Researcher: The target is termination factor Rho, possibly a single domain of it: MAVEYKVVRRFKETKHDGHVYEVGDSYPKEGSKATKARLEELSTKKNKYEQIFIEEVAAPKDKE

The starting binder is a nanobody: QVQLQESGGGLVQAGGSLRLSCAASGRTDDLAAVGWFRQAPGKEREFVAAVTWLLGIPYYADSVKGRFTISRDNAKNTVFLQMNSLKPEDTAVYYCAGKARTSLGHPLEGFDYWGKGTQVTVSS

This is the structural model for those sequences.
């Protein structure tokens, strides 16, 4: 089972050319990548804003 | 540091219902997900259900889909497992488990915090 991330707080991602992520969006967007360090920074309060921006979710299972 | 405390277990007849509660305390902002696992005598511990801490997205094992419902209350420090249409096969110790936000990877693995468990016994 693979993981995905969903946005829980609106933010602008400088690492994706300033793309603004809205609540409910998938992170990263199609065509972009994120490091493990960035994922931890955004999914915990270990950032300068002390806010959580994304949440880990399970990828959808294959259809059958 | 997160502490998890289960309650709501007991003895119930087949076809009956129980509601389990899991109260989280401590550094609950460290939680990414909370879930339930169960272990019957002589069997390995198995996943039952989980819910993501912020978005509230639920996941269920195939064996309990349609019968069990996982939810969070408005206080967001408590997770419930509503167990309906119980079968003798559901008899087990039910453990509440919590996944830390720093435990990145597979969403149904890496549960770091565990309660002591609560016994559920379903008689025929």

Where does it sit?

Modeller: Mainly along the target strand from I54 to A58, which carries the acidic pair E55 and E56. The site also takes in the N-terminal stretch from M1 to V8, a helix bearing L39, E40 and S43, and loop residues T44 to K46 and I52. The nanobody's CDR2 and CDR3 loops make most of the contacts, with CDR1 reaching target K45. Numbering is sequential along each chain and follows no antibody scheme. All structures and binding effects here are computed, not measured.

Researcher: Each candidate edits the binder and is compared with the best design so far, the template. What does K99Y+P107Y do?

Modeller: Predicted affinity is essentially unchanged, so the template stays. In CDR3, K99 forms a salt bridge with target E56, which Y99 only grazes. Y107 packs against E56, giving up proline's contacts with target V3, V57 and A58. Binder T52 gains packing on V57, but binder R101 and G105 lose hydrogen bonds. The contacts don't explain why this comes out even.

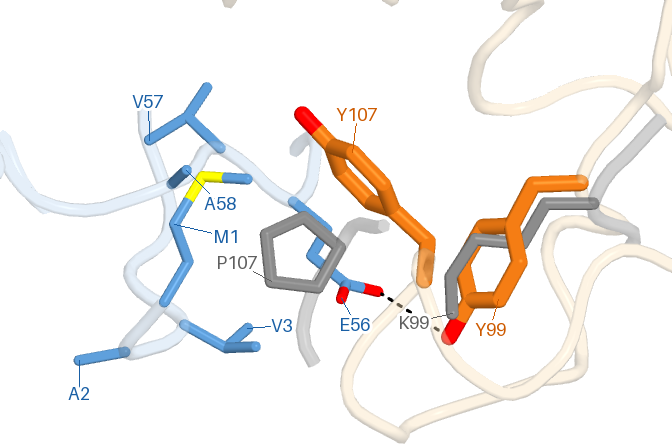
P107Y and K99Y near target V3, E56, V57 and A58, with old side chains gray, new ones orange and target residues blue. The close-ups each come from a single predicted structure, whose polar contacts are dashed; only those that persist from model to model count as bonds in the text.

Researcher: And S103N+P107L?

Modeller: Predicted affinity increases, and this becomes the template. L107 keeps the packing on target V57 and A58 and adds both packing and a backbone hydrogen bond with E56. Unlike proline, leucine has a backbone NH to donate, which may help beside a strand. Binder S103 only brushes E56 and N103 has no steady partner, though neither edit is tested alone.

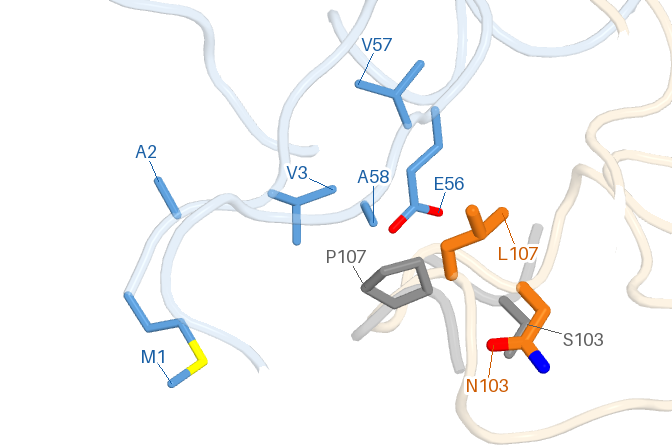
P107L and S103N, shown with target V3, E56, V57 and A58.

Researcher: What about L54I+L107D?

Modeller: The calculation disfavors it. In CDR2, isoleucine keeps leucine's contacts with target V8, I52 and E55. D107, however, loses its hold on target E56, V57 and A58 and merely skims M1. A carboxylate on a largely nonpolar patch beside a glutamate is the likelier cause.

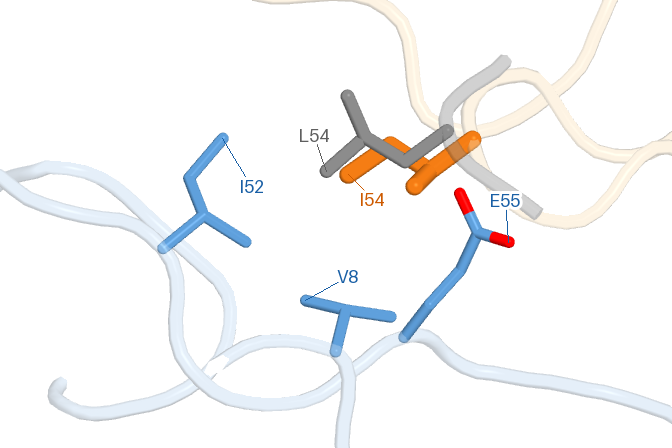
L54I beside target V8, I52 and E55.

Researcher: How does R101N+L104Y fare?

Modeller: It is far less likely to bind, by the model, and has no reliable placement on the target. In the template's CDR3, R101 forms a salt bridge with target E55 and packs on I52, while L104 rests on target K36 and E40. Asparagine is short and uncharged and tyrosine is bulkier than leucine, so either could be responsible.

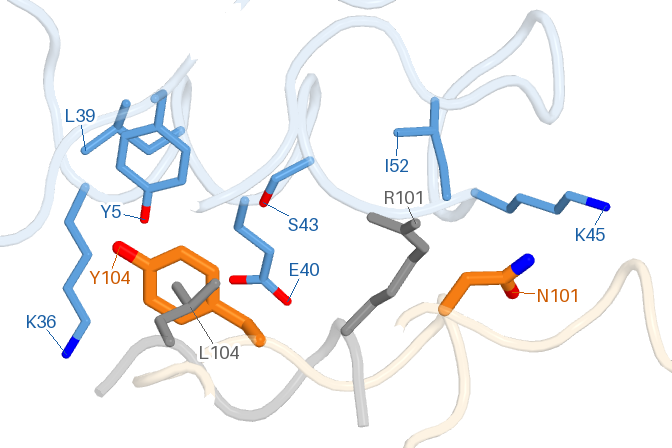
L104Y and R101N, with target K36, L39, E40, S43 and I52.

Researcher: What happens with A100S+T102S?

Modeller: The calculation favors it, and both CDR3 serines join the template. Position 100 has no steady target contact either way, and 102 trades packing on target K46 for a faint touch on E40. Nearby, binder R101 gains a hydrogen bond to the target S43 backbone, and L107 reaches target M1 while losing its hydrogen bond to E56. The loop may settle differently, but the edited residues' own contacts don't explain the gain.

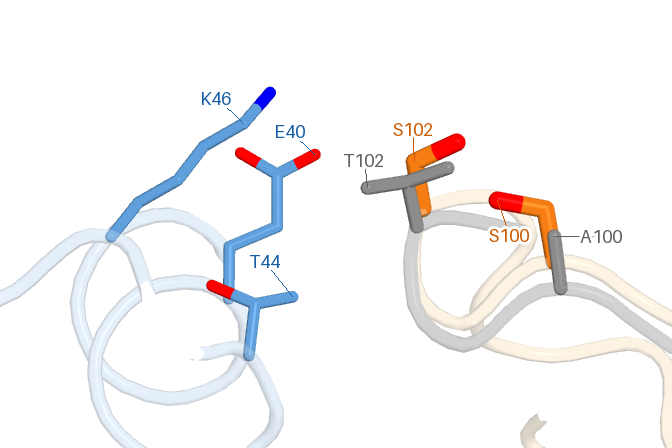
T102S and A100S near target E40, T44 and K46.

Researcher: And T52V+Y59L, in CDR2?

Modeller: Predicted affinity decreases. Each edit removes a hydroxyl: T52 hydrogen-bonds to target E55, and Y59 to the target A58 backbone. V52 still packs on E55 and adds V57, while L59 packs on A58 and M1. Binder H106 also picks up target M1, but I57 lets go of target V57. The new contacts apparently don't repay the lost ones.

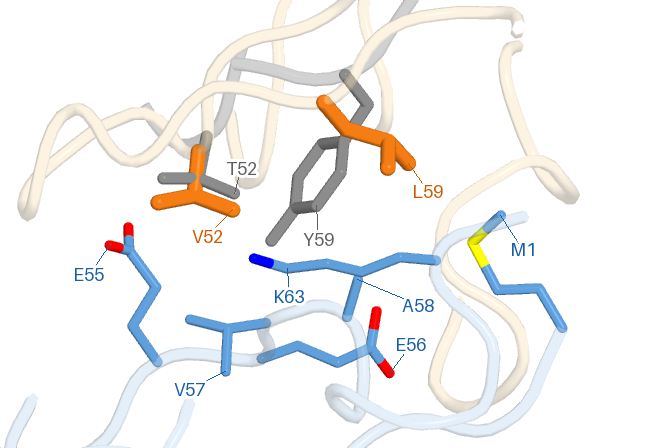
T52V and Y59L, with target M1, E55, V57 and A58.

Researcher: What does L104P+G105S give?

Modeller: A candidate less likely to bind, by the model. L104 lies against target L39 and E40, whereas proline finds no steady contact. G105 makes a backbone hydrogen bond to target E56, which serine hardly reaches. Binder L107 recovers its own bond to E56, but K99 loses its salt bridge there. Both edits restrict the backbone, which may distort CDR3.

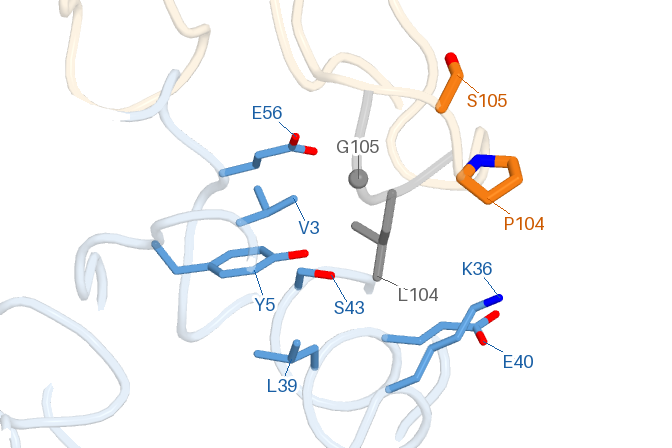
L104P and G105S, shown with target L39, E40, S43 and E56.

Researcher: How about G56D+Y59R?

Modeller: It is strongly disfavored by the calculation. Binder G56 sits at the fringe of target E55, and aspartate makes no steady contact. R59 still packs on target A58, but its hydrogen bond shifts to the target A59 backbone and its charge lies close to target K61. Binder L107 and L108 also lose target M1. Repulsion is plausible for either edit, though they aren't separated.

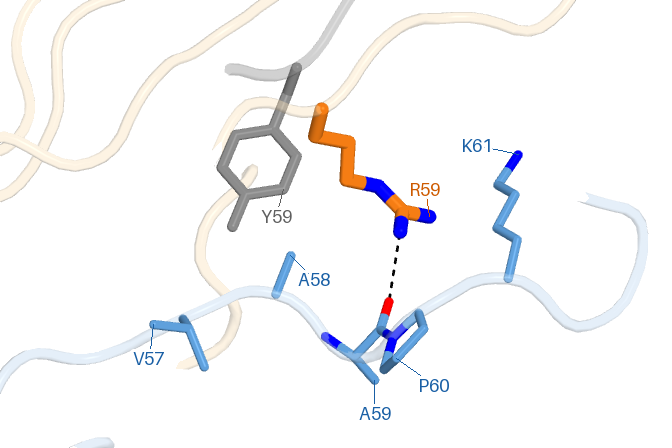
Y59R beside target V57, A58, A59 and K61.

Researcher: And R101Y+L108Y?

Modeller: Predicted affinity decreases sharply, with no trustworthy pose. The template's R101 bridges to target E55, hydrogen-bonds to the S43 backbone and packs on T44 and I52, whereas L108 touches only target M1. Tyrosine cannot supply the charge at 101, so that edit is the stronger suspect.

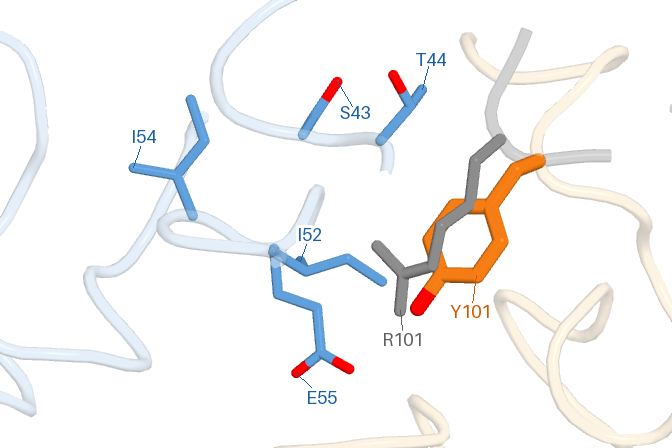
R101Y among target S43, T44, I52 and E55.

Researcher: What does R101K do alone?

Modeller: The candidate is much less likely to bind, by the model, and again cannot be placed with confidence. This single edit suggests that positive charge is not enough. Arginine's flat guanidinium group can donate hydrogen bonds in several directions, plausibly serving target E55 and the S43 backbone together. Lysine is shorter and ends in a single amine.

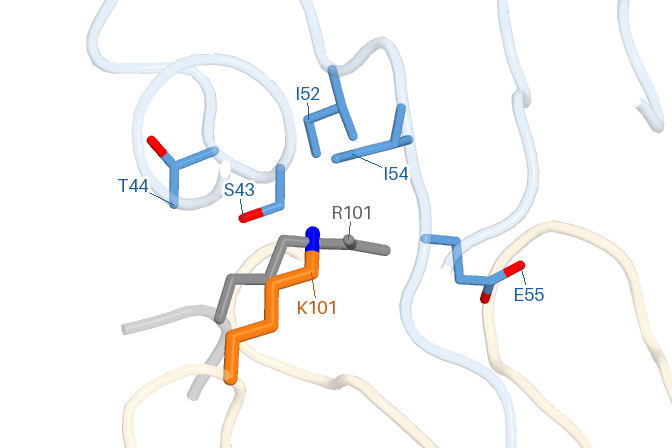
R101K among target S43, T44, I52 and E55.

Researcher: What about R101Y+L107R?

Modeller: The calculation disfavors it heavily and settles on no dependable pose. The arginine that engages target E55 is gone, and a charged side chain replaces the leucine lying on target M1, V57 and A58. An arginine elsewhere in the loop apparently cannot stand in for R101.

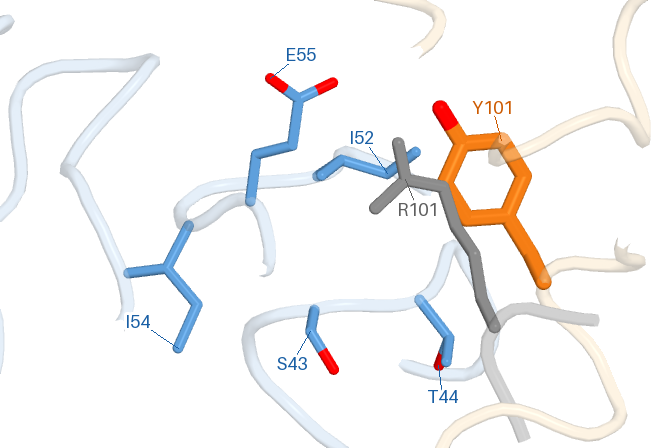
R101Y, drawn with target S43, I52, I54 and E55.

Researcher: And D29N, in CDR1?

Modeller: Predicted affinity decreases. N29 still packs on target K45 but cannot form aspartate's salt bridge with it, and binder L107 also slips off target M1. Since the two side chains are nearly the same shape, the negative charge is probably what matters.

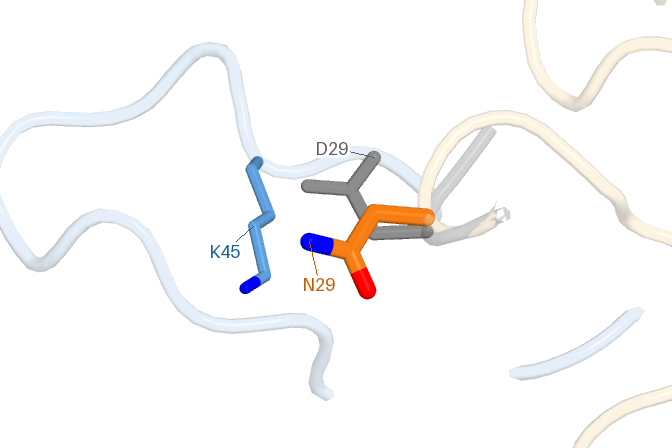
D29N next to target K45.

Researcher: How does Y59V+L107R come out?

Modeller: Far less likely to bind, by the model. V59 loses tyrosine's hydrogen bond and packing at target A58, touching target A59 and P60 instead. R107 leaves target V57 and A58, hydrogen-bonds to the M1 backbone and packs on M1 and K61. Binder R101 loses its bond to target S43. Contacts drift toward the target's tail, suggesting a looser hold on the strand.

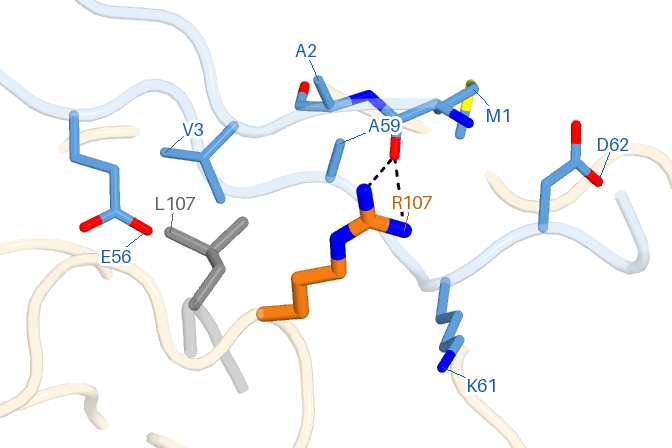
L107R with target M1, V3, E56 and K61.

Researcher: What of L54Y+L108Y?

Modeller: It is disfavored by the calculation. Y54 keeps leucine's contacts with target V8, I52 and E55, but Y108 loses target M1. Binder L55 stops packing on E55 and Y59 loses its hydrogen bond to target A58, although CDR3 gains contacts elsewhere. The larger rings may nudge their neighbours, and neither can be singled out.

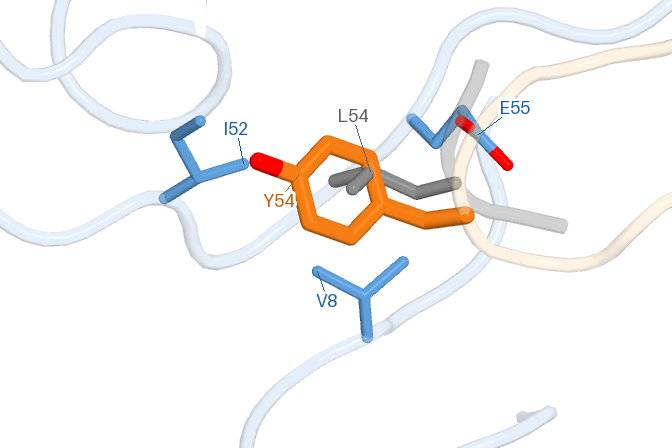
L54Y beside target V8, I52 and E55.

Researcher: And A33L?

Modeller: Predicted affinity increases, and this is the new template. Neither alanine nor leucine at this CDR1 position makes steady contact with the target. Binder R101, however, gains a hydrogen bond to the target I54 backbone. The larger side chain may support the binding loops from within the nanobody, though that is an inference.

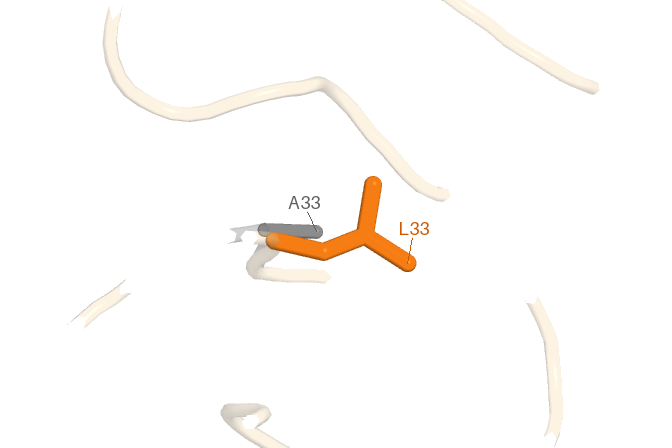
A33L, with no target residue close enough to be drawn.

Researcher: What does I57T+R101S do?

Modeller: Predicted affinity decreases steeply, and no convincing pose emerges. Binder I57 packs on target V57, and threonine is smaller and more polar. Serine is too short to reproduce R101's links to target S43, I52, I54 and E55. Given the lysine result, that loss could suffice.

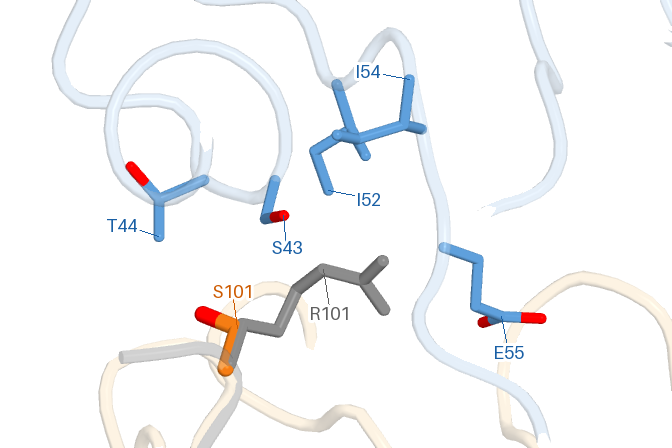
R101S laid onto the earlier design's pose, with target S43, I52, I54 and E55.

Researcher: And D29E+L55Y?

Modeller: The calculation strongly disfavors it. E29 keeps the charge but loses the salt bridge, only brushing target K45 and I52, so length may matter too. In CDR2, Y55 retains packing on target V8 and the backbone hydrogen bond to E55, but loses leucine's packing on K6 and E55. Binder R101 also loses its bond to target I54. Either edit could contribute.

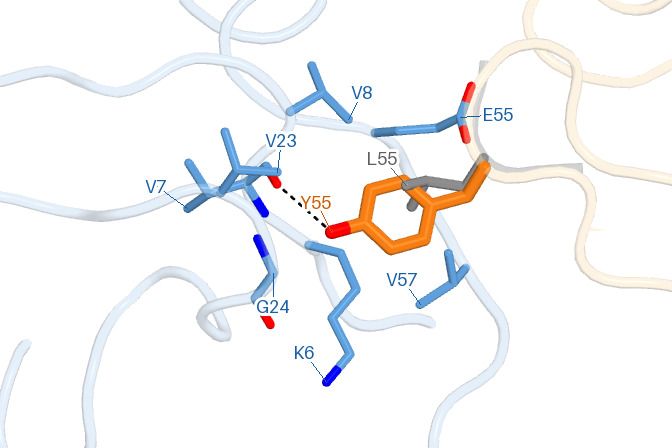
L55Y near target K6, V8 and E55.

Researcher: Which design is best overall?

Modeller: The one carrying A33L+A100S+T102S+S103N+P107L: QVQLQESGGGLVQAGGSLRLSCAASGRTDDLALVGWFRQAPGKEREFVAAVTWLLGIPYYADSVKGRFTISRDNAKNTVFLQMNSLKPEDTAVYYCAGKSRSNLGHLLEGFDYWGKGTQVTVSS

It is far more likely to bind than the starting nanobody, by the model, although its predicted interface is only moderately confident.

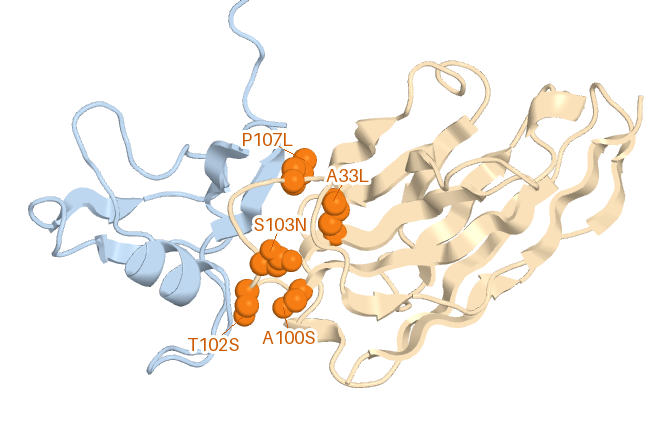
The final complex, with the target pale blue, the binder pale orange and side chains that differ from the start as orange spheres.

Researcher: So what does this target want from a binder?

Modeller: Above all, the predictions favor arginine at binder 101, pairing with target E55, packing on I52 and hydrogen-bonding to the backbones of S43 and I54. Every candidate that replaces it loses a reliable pose. They also favor aspartate at 29, facing target K45. Binder K99 pairs with target E56, though a candidate without it comes out even.

Along the target strand, the favored design keeps hydroxyls at binder T52 and Y59 for target E55 and A58, and glycine at 105 for a backbone bond to E56. Aliphatic side chains provide the packing: binder L54 and L55 around target V8, I52 and E55, I57 on V57, L104 on the helix, L107 across M1 and E56 to A58, and L108 on M1. Leucine at 33 appears to help indirectly, and serine at 102 hydrogen-bonds to target K46 in the final model.

The predictions argue against replacing R101, even with lysine, or neutralizing D29. With less certainty, because these edits come in pairs, they disfavor charge at 107, replacing Y59, restricting the backbone at 104 and 105, and tyrosine in place of the leucines at 54, 55, 104 and 108.